Biochemist: The target is the bacterial crossover junction endodeoxyribonuclease RuvC.

Target sequence: MDEVLIGIDPGLAATGYGVISVRGTAIVHRDHGVIRTSSSDATGKRLNILYKEISRLLDLYQPTGVGIEQLFFAKNVTSALPVAEARGVVLLCLEQRALLTQEFTPLEIKQSIVGVGRATKEQVQEMVKFLLGLTQKPKPDHAADALAAAICLYHRSKWHDLSNPRYH

Starting binder sequence: HSHSHSHSHSELKEEAKRLKVLAEFLEARIKSLDEEYKKVKKKMKKKGASEEQKEEARDLHRHDRTHAKTLKAAIKAQERRIKEALQ

Predicted complex (target, then binder):
Amino acid sequence: MDEVLIGIDPGLAATGYGVISVRGTAIVHRDHGVIRTSSSDATGKRLNILYKEISRLLDLYQPTGVGIEQLFFAKNVTSALPVAEARGVVLLCLEQRALLTQEFTPLEIKQSIVGVGRATKEQVQEMVKFLLGLTQKPKPDHAADALAAAICLYHRSKWHDLSNPRYH
Amino acid sequence: HSHSHSHSHSELKEEAKRLKVLAEFLEARIKSLDEEYKKVKKKMKKKGASEEQKEEARDLHRHDRTHAKTLKAAIKAQERRIKEALQ
């Protein structure tokens, strides 16, 4: 039985998702994409669309863990509000399913994927392609970022059982 | 140069530069994996991990490290091929 991990890059207009499975010691790409909503719809309708689509993905893939890019110390409040609203909906979906969630800063994701924090998002996305054995850089950008969060989750969680030994 | 399926010298030069940087990142990732593994080994020793847990950790590290090295080698081979095409 393969463990499934999902990464999410929240945004009201576009929320990225990336799905990987863990097979033995390897990670395998399963899916990626974006949930889009229209600025012509009221915010409540947009959030409801996001809620339904995230719920569908969680029910479809039955993940054991979810990784989310953290919105941390945003200085431009007006550009951060739609992200925070979308993030809230995602967290609600996860809590309703008692799913364990880890949040990662952009720096943590870069360090996990590339080994250094100074990489550009483009360079991180290119590395995601190679790490997952894809023939093309995943698109759109939000989906690639979501896959990066999923891989980061794998790297953070792979040692958990091994570092908490039990005597037999 | 035309905008056909063939790549210009400028495009090949940019690709070679991108591949070089990716290879450098894979080297950094290998070092990061080695550092993480050292920390995990110390934690397992402190907590009295079983021999099975130690073996699993070693195998996970070995697989991750080998994967990164294989990717680095493939990227460097592609970089060399592009540089030869530019000559």

Structural biologist: Every structure and binding outcome here is computed, not measured.

Biochemist: Is this binder improved by Gln53Trp/Asp64Met?

Structural biologist: It appears not; predicted binding worsens. In the binder's second helix, Gln53 rests against target Pro165, and Asp64 forms a salt bridge with target Lys158. Methionine cannot keep that charge pairing, a plausible cost, but the variant has no reliable pose to inspect. The starting design stays as the parent.

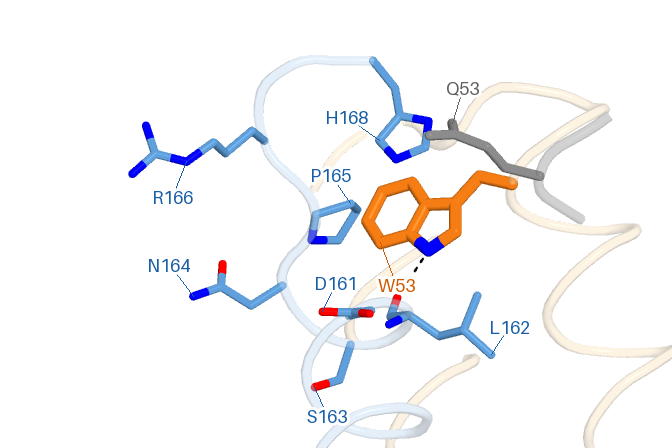
Gln53Trp near target Leu162 and Pro165, with the old side chain gray, the new one orange and target residues blue. Here and below, any dashes link polar atoms that lie close in one sampled model; the text follows the consensus of the predictions, so the two can differ.

Biochemist: So if I introduce Leu26Phe/Ala28Gly, does binding go down?

Structural biologist: Yes, predicted binding drops sharply, with no convincing placement. In the binder's first helix, Leu26 sits against target Met127, while Ala28 skims target residues Val114 to Val116. Phenylalanine may crowd the methionine, and flexible glycine may loosen the helix.

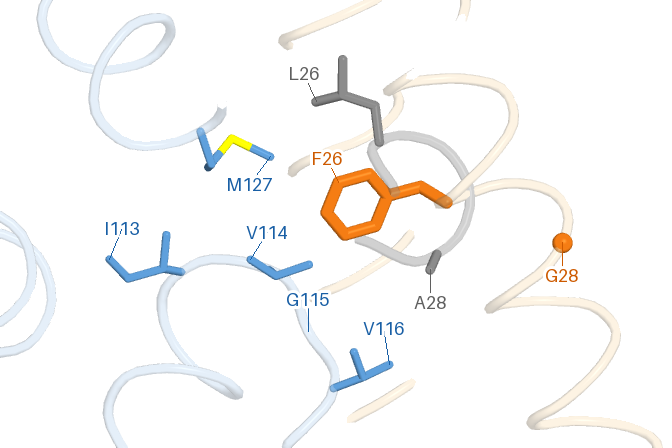
Leu26Phe/Ala28Gly beside target Val114, Gly115, Val116 and Met127.

Biochemist: Does the binder bind the target better with Phe25Gly/Asp64Met?

Structural biologist: No, it is predicted to bind far worse, and its position becomes uncertain. The parent's Phe25 nestles among target Val114, Val116, Ala119, Gln123 and Met127. Glycine would leave that largely nonpolar patch uncovered, while methionine again gives up the salt bridge.

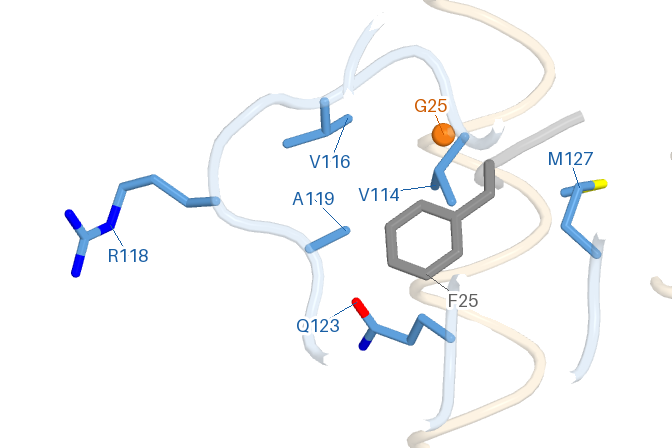
Phe25Gly among target Val114, Val116, Ala119, Gln123 and Met127.

Biochemist: Does Arg29Thr/Val40Tyr disrupt the binder's association with the target?

Structural biologist: Yes, modelled association is severely disrupted. Binder Arg29 hydrogen-bonds to the target's Ser112 backbone and His155 and touches its Leu131; binder Val40 meets target Trp159. Threonine probably lacks the reach, and tyrosine may be too bulky, though no dependable pose confirms either idea.

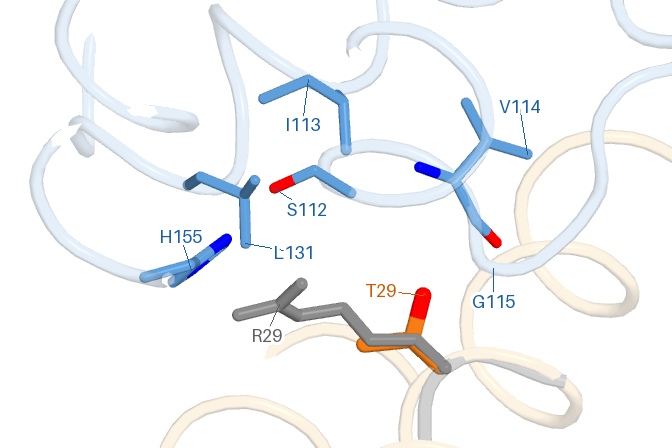
Arg29Thr, overlaid on the parent's pose, near target Ser112, Leu131 and His155.

Biochemist: What happens to affinity when Ala28Gln/Leu71Met is introduced?

Structural biologist: Predicted affinity falls. Glutamine adds bulk beside the target's Val114 to Val116 loop, and flexible methionine may fit target Phe130 and Leu131 less snugly than binder Leu71 does. The new contacts cannot be assigned reliably.

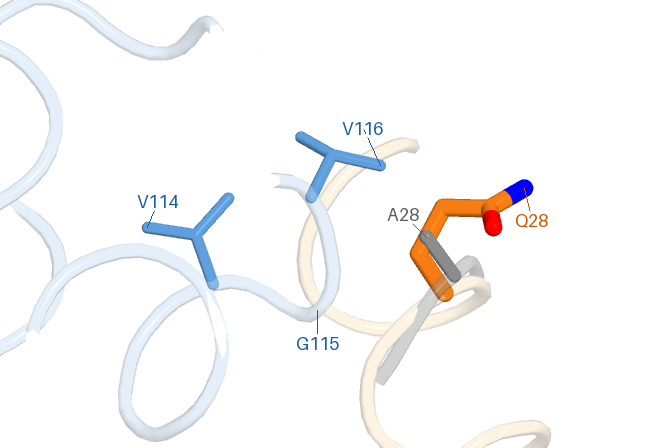
Ala28Gln beside target Val114, Gly115 and Val116.

Biochemist: Is the Arg18Asn/Leu71Trp variant worth pursuing for binding?

Structural biologist: No, it is expected to bind far worse, without a clear docking arrangement. Binder Arg18 only grazes target Glu126, though asparagine removes a potentially helpful positive charge. Tryptophan may also overfill the leucine's space against target Phe130 and Leu131.

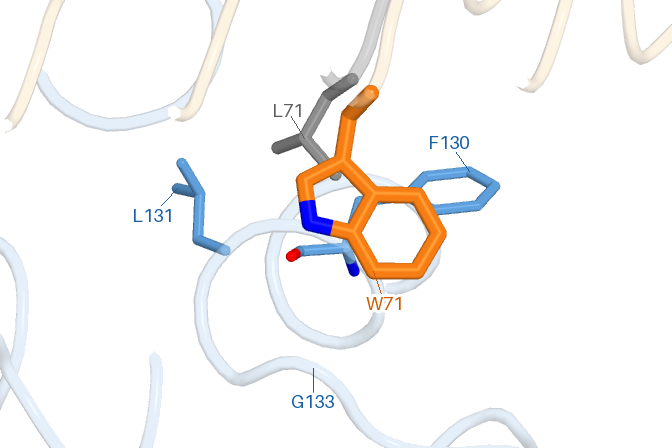
Leu71Trp beside target Phe130, Leu131 and Gly133.

Biochemist: Is the binder improved by His63Tyr/His67Val?

Structural biologist: It appears not; computed binding worsens greatly. These second-helix histidines contact target Thr25 and Leu131, respectively. Tyrosine needs more room, while valine is shorter and less suited to a helix, but without a trustworthy pose the cause stays open.

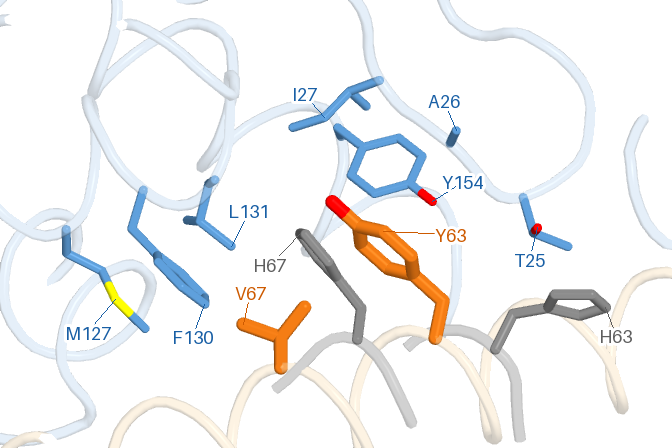
His63Tyr/His67Val near target Thr25, Ile27 and Leu131.

Biochemist: If I introduce Ala57Ser/Ile75Leu, does binding go down?

Structural biologist: Yes, it drops steeply in the prediction, leaving no settled pose. Binder Ala57 lies at the edge of target Trp159 and Leu162, and binder Ile75 leans on target Phe130. Leucine keeps the hydrophobicity, so shape may matter, but these contacts hardly explain so large a loss.

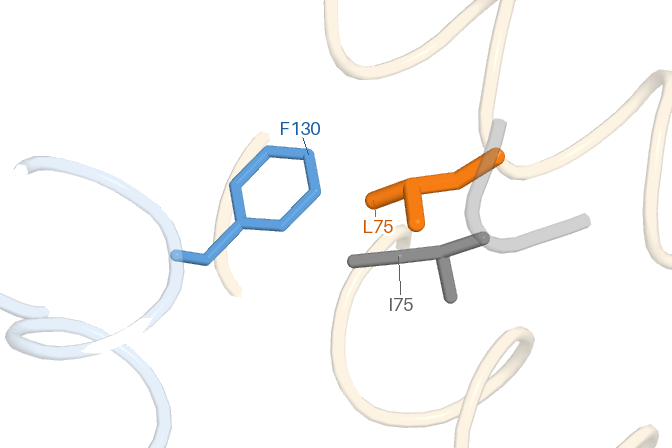
Ile75Leu beside target Phe130.

Biochemist: Does the binder bind better with Glu36Gln/Ile75Ala?

Structural biologist: No, predicted binding is far worse, and the placement is unreliable. Binder Glu36 scarcely reaches target Trp159, whereas alanine at 75 removes most of the side chain meeting target Phe130. Lost packing is a reasonable suspect, although the edits are not separated.

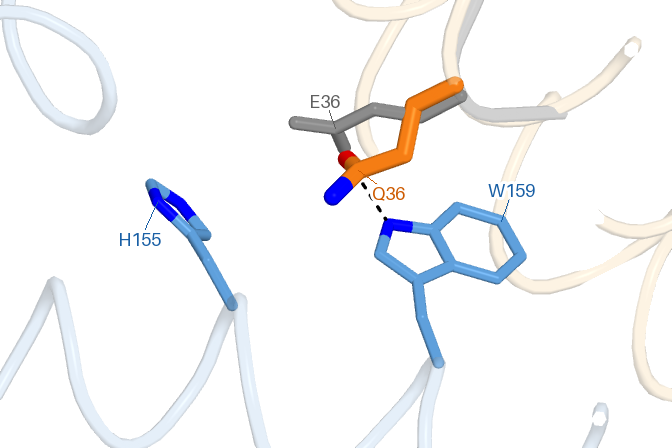
Glu36Gln near target His155 and Trp159.

Biochemist: Does Leu22Ile/Leu26Gln disrupt association with the target?

Structural biologist: No, modelled association is strongly promoted, and this variant becomes the parent. Binder Leu22 contacts target Glu126 and Phe130; isoleucine instead meets target Gln123 and Glu126. Binder Gln26 keeps the contact with target Met127 while adding a polar tip.

Elsewhere, binder Arg18 gains a salt bridge to target Glu122. There are apparent costs: binder Glu15 approaches the like-charged target Glu126, Phe25 leaves target Ala119 and Gln123, and Arg29 loses its bond to target Ser112. The first helix may sit better overall, but neither edit can take sole credit.

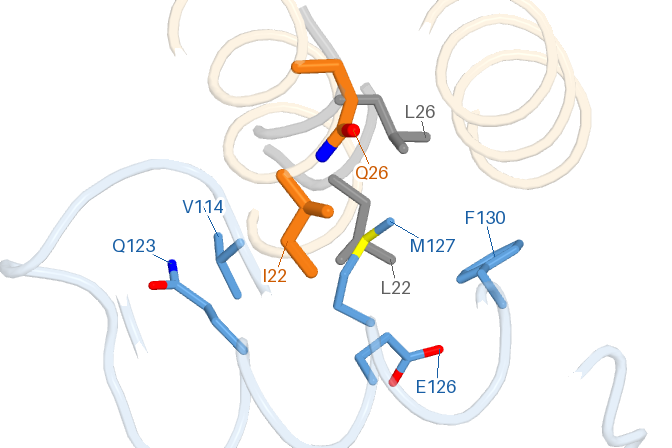
Leu22Ile/Leu26Gln beside target Gln123, Glu126, Met127 and Phe130.

Biochemist: What happens to affinity when Ser32Asn/Glu36Gln is added?

Structural biologist: Predicted affinity rises, and both edits join the parent. Binder Ser32 only brushes target Gln111, whereas the longer asparagine hydrogen-bonds to the target's Gly115 backbone. Binder Gln36 now lies against target Trp159, perhaps more comfortably without the charge. Binder Ile22, Phe25 and Ala74 also gain contacts with target Met127, Ala119 and Phe130, respectively. Glu36Gln thus appears in both a loss and a gain, with different partners and parents.

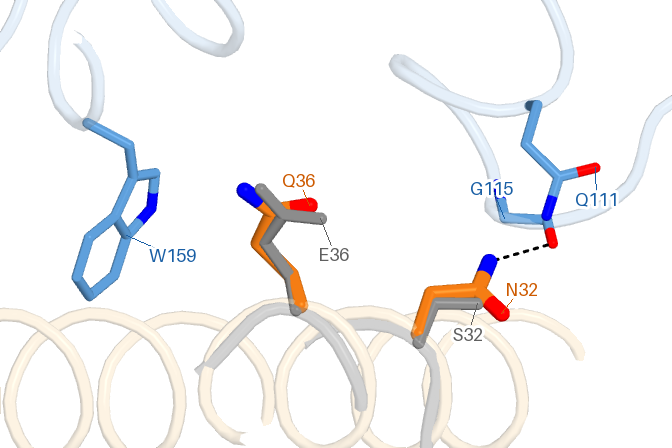
Ser32Asn/Glu36Gln near target Gln111, Gly115 and Trp159.

Biochemist: Is Lys47His/Ala49Phe worth pursuing for binding?

Structural biologist: No, it is predicted to bind worse. Histidine keeps the lysine's contact with target Pro165, and phenylalanine, in the binder's loop, reaches target Pro165 and His168 where alanine hardly touches. Binder Ala74 loses target Phe130, however, so extra contact with the target's tail may be a poor trade.

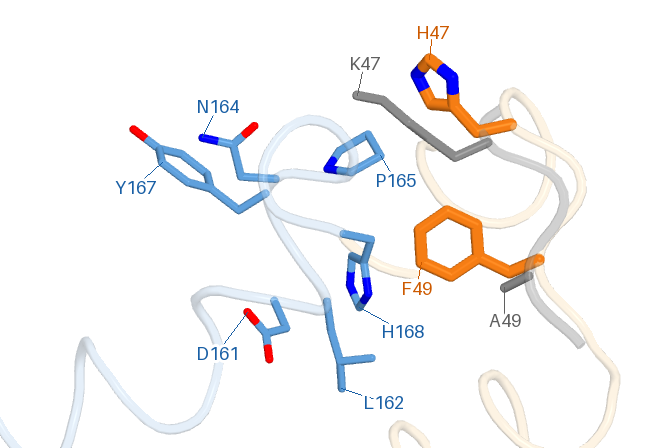
Lys47His/Ala49Phe near target Asn164, Pro165 and His168.

Biochemist: Is the parent improved by Gln53Trp/Ala68Tyr?

Structural biologist: It appears not; computed binding worsens. Unlike the glutamine, binder Trp53 presses against target Leu162 and Pro165 and bonds to that leucine's backbone. Binder position 68 goes from no steady contact to grazing target Leu131 and His155. Binder Gln26 and Arg29 gain bonds to the target backbone, but Ile22 loses target Met127 and Phe130, and Glu56 loses target Leu162. Those losses may outweigh the gains.

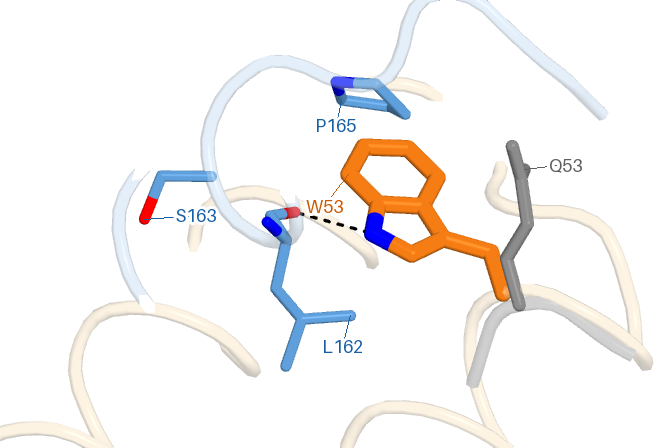
Gln53Trp beside target Leu162, Ser163 and Pro165.

Biochemist: So if I introduce Glu14Lys/Leu60Phe, does binding go down?

Structural biologist: Yes, predicted binding drops. Binder position 14 makes no lasting contact either way. Phenylalanine retains the leucine's contacts with target Lys158 and Trp159 and adds target Thr25 and Leu162. Other contacts form along the target's tail, while binder Ala74 again leaves target Phe130. The contacts alone don't explain this step.

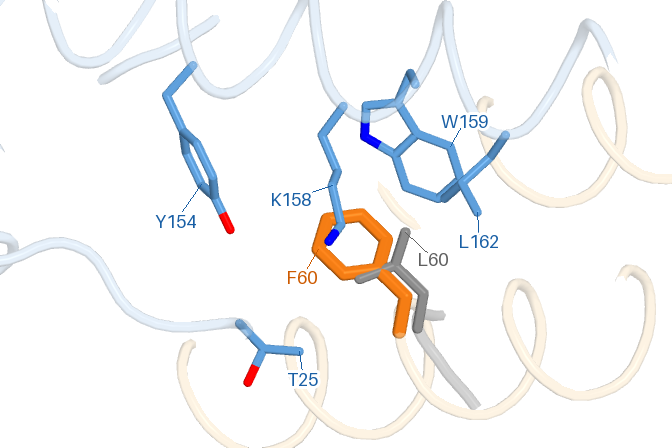
Leu60Phe among target Thr25, Lys158, Trp159 and Leu162.

Biochemist: Does the binder bind better with Lys47Ala/Gln53Trp?

Structural biologist: No, predicted binding is about the same, so the parent stays. Alanine largely gives up the lysine's contact with target Pro165. Tryptophan covers target Leu162, Pro165 and His168 and adds hydrogen bonds there, while binder Glu56 loses target Leu162. Gains and losses may cancel, or this region may contribute little.

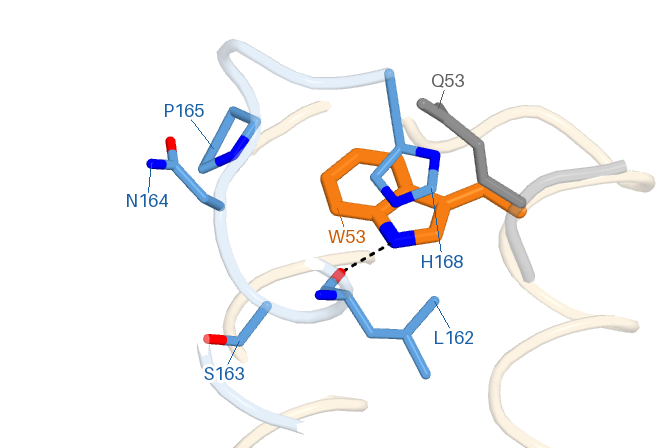
Gln53Trp near target Leu162, Pro165 and His168.

Biochemist: Does Lys43Arg/Glu56Lys disrupt association?

Structural biologist: No, modelled association is essentially unaffected, and neither edit is kept. Arginine turns a glancing contact with target Ser163 into packing, but lysine at 56 loses the glutamate's contact with target Leu162, and binder Ala74 leaves target Phe130. The exchange looks roughly even.

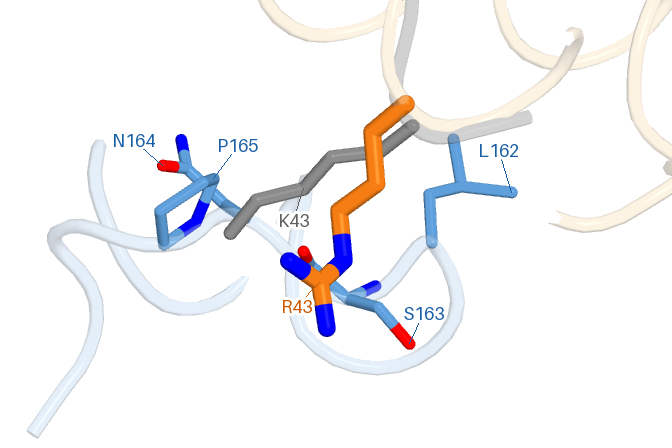
Lys43Arg beside target Leu162, Ser163 and Asn164.

Biochemist: What happens to affinity with Leu19His/Ile75Ser?

Structural biologist: Predicted affinity falls sharply, and no credible pose emerges. In the parent, Leu19 touches target Glu126 and Phe130, and Ile75 touches target Met127 and Phe130. More polar replacements probably strip hydrophobic cover from that ring on both binder helices at once.

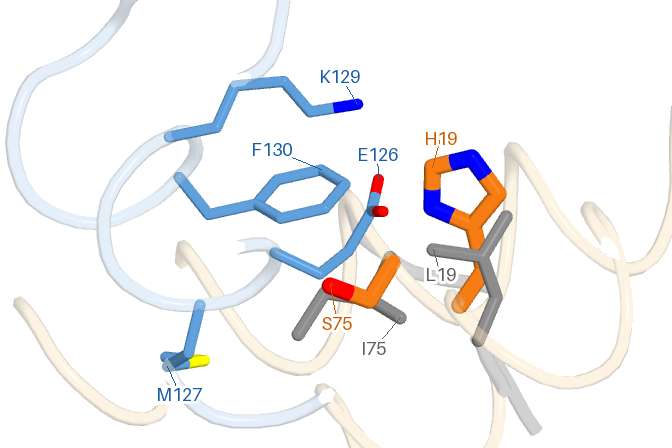
Leu19His/Ile75Ser, overlaid on the parent's pose, near target Glu126, Met127 and Phe130.

Biochemist: Is Ile22Val/Ala28Leu worth pursuing for binding?

Structural biologist: No, it is expected to bind worse. The shorter valine keeps target Gln123 and Met127 but loses the isoleucine's reach to target Glu126 and Phe130. Leucine firms up contact with target Val116, and binder Gln26 and Arg29 gain bonds to the target backbone. Yet binder Phe25 and Tyr37 lose target Ala119 and Trp159, respectively. Again, new hydrogen bonds seem not to repay lost packing.

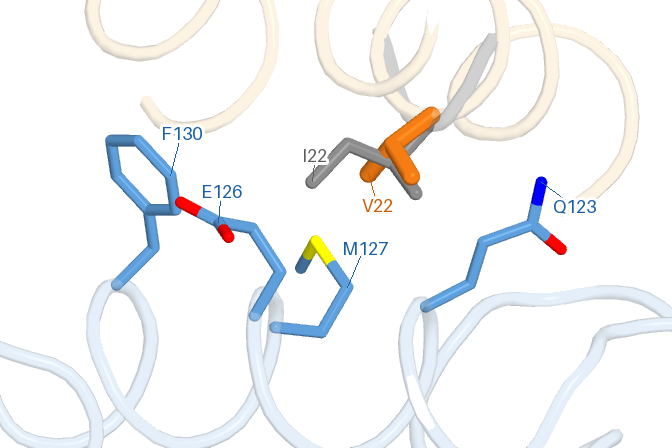
Ile22Val beside target Gln123, Glu126, Met127 and Phe130.

Biochemist: Which design comes out best overall?

Structural biologist: The one carrying Leu22Ile/Leu26Gln/Ser32Asn/Glu36Gln, which has a confidently modelled interface and is predicted to bind far better than the start.

Final binder sequence: HSHSHSHSHSELKEEAKRLKVIAEFQEARIKNLDEQYKKVKKKMKKKGASEEQKEEARDLHRHDRTHAKTLKAAIKAQERRIKEALQ

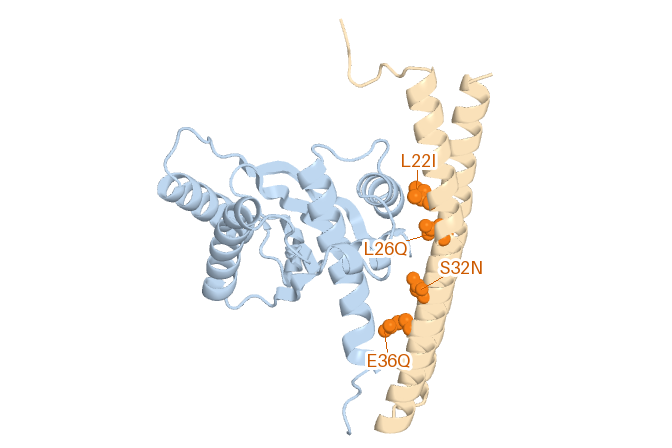
The whole final complex, with the target pale blue, the binder pale orange and side chains that differ from the start as orange spheres.

Biochemist: What does this target want from a binder?

Structural biologist: The predictions favor closely fitted aliphatic side chains around target Met127 and Phe130, supplied by binder Leu19, Ile22, Leu71 and Ile75, and an aromatic Phe25 against target Val114, Val116 and Ala119. They also favor neutral amides: binder Gln26 against target Met127, Asn32 bonding to the target's Gly115 backbone, and Gln36 joining Tyr37, Val40 and Leu60 around target Trp159. Complementary charges complete the interface, with binder Arg18 facing target Glu122 and Glu126, and binder Asp64 facing target Lys158.

Because the edits come in pairs, each position's preference is an inference. Still, the predictions argue against shrinking, enlarging or adding polarity to the aliphatic residues around target Phe130, removing binder Phe25, or shortening binder Arg29. Variants adding aromatic bulk near the target's tail bring no predicted benefit, so preserving the central fit looks more useful than collecting peripheral contacts.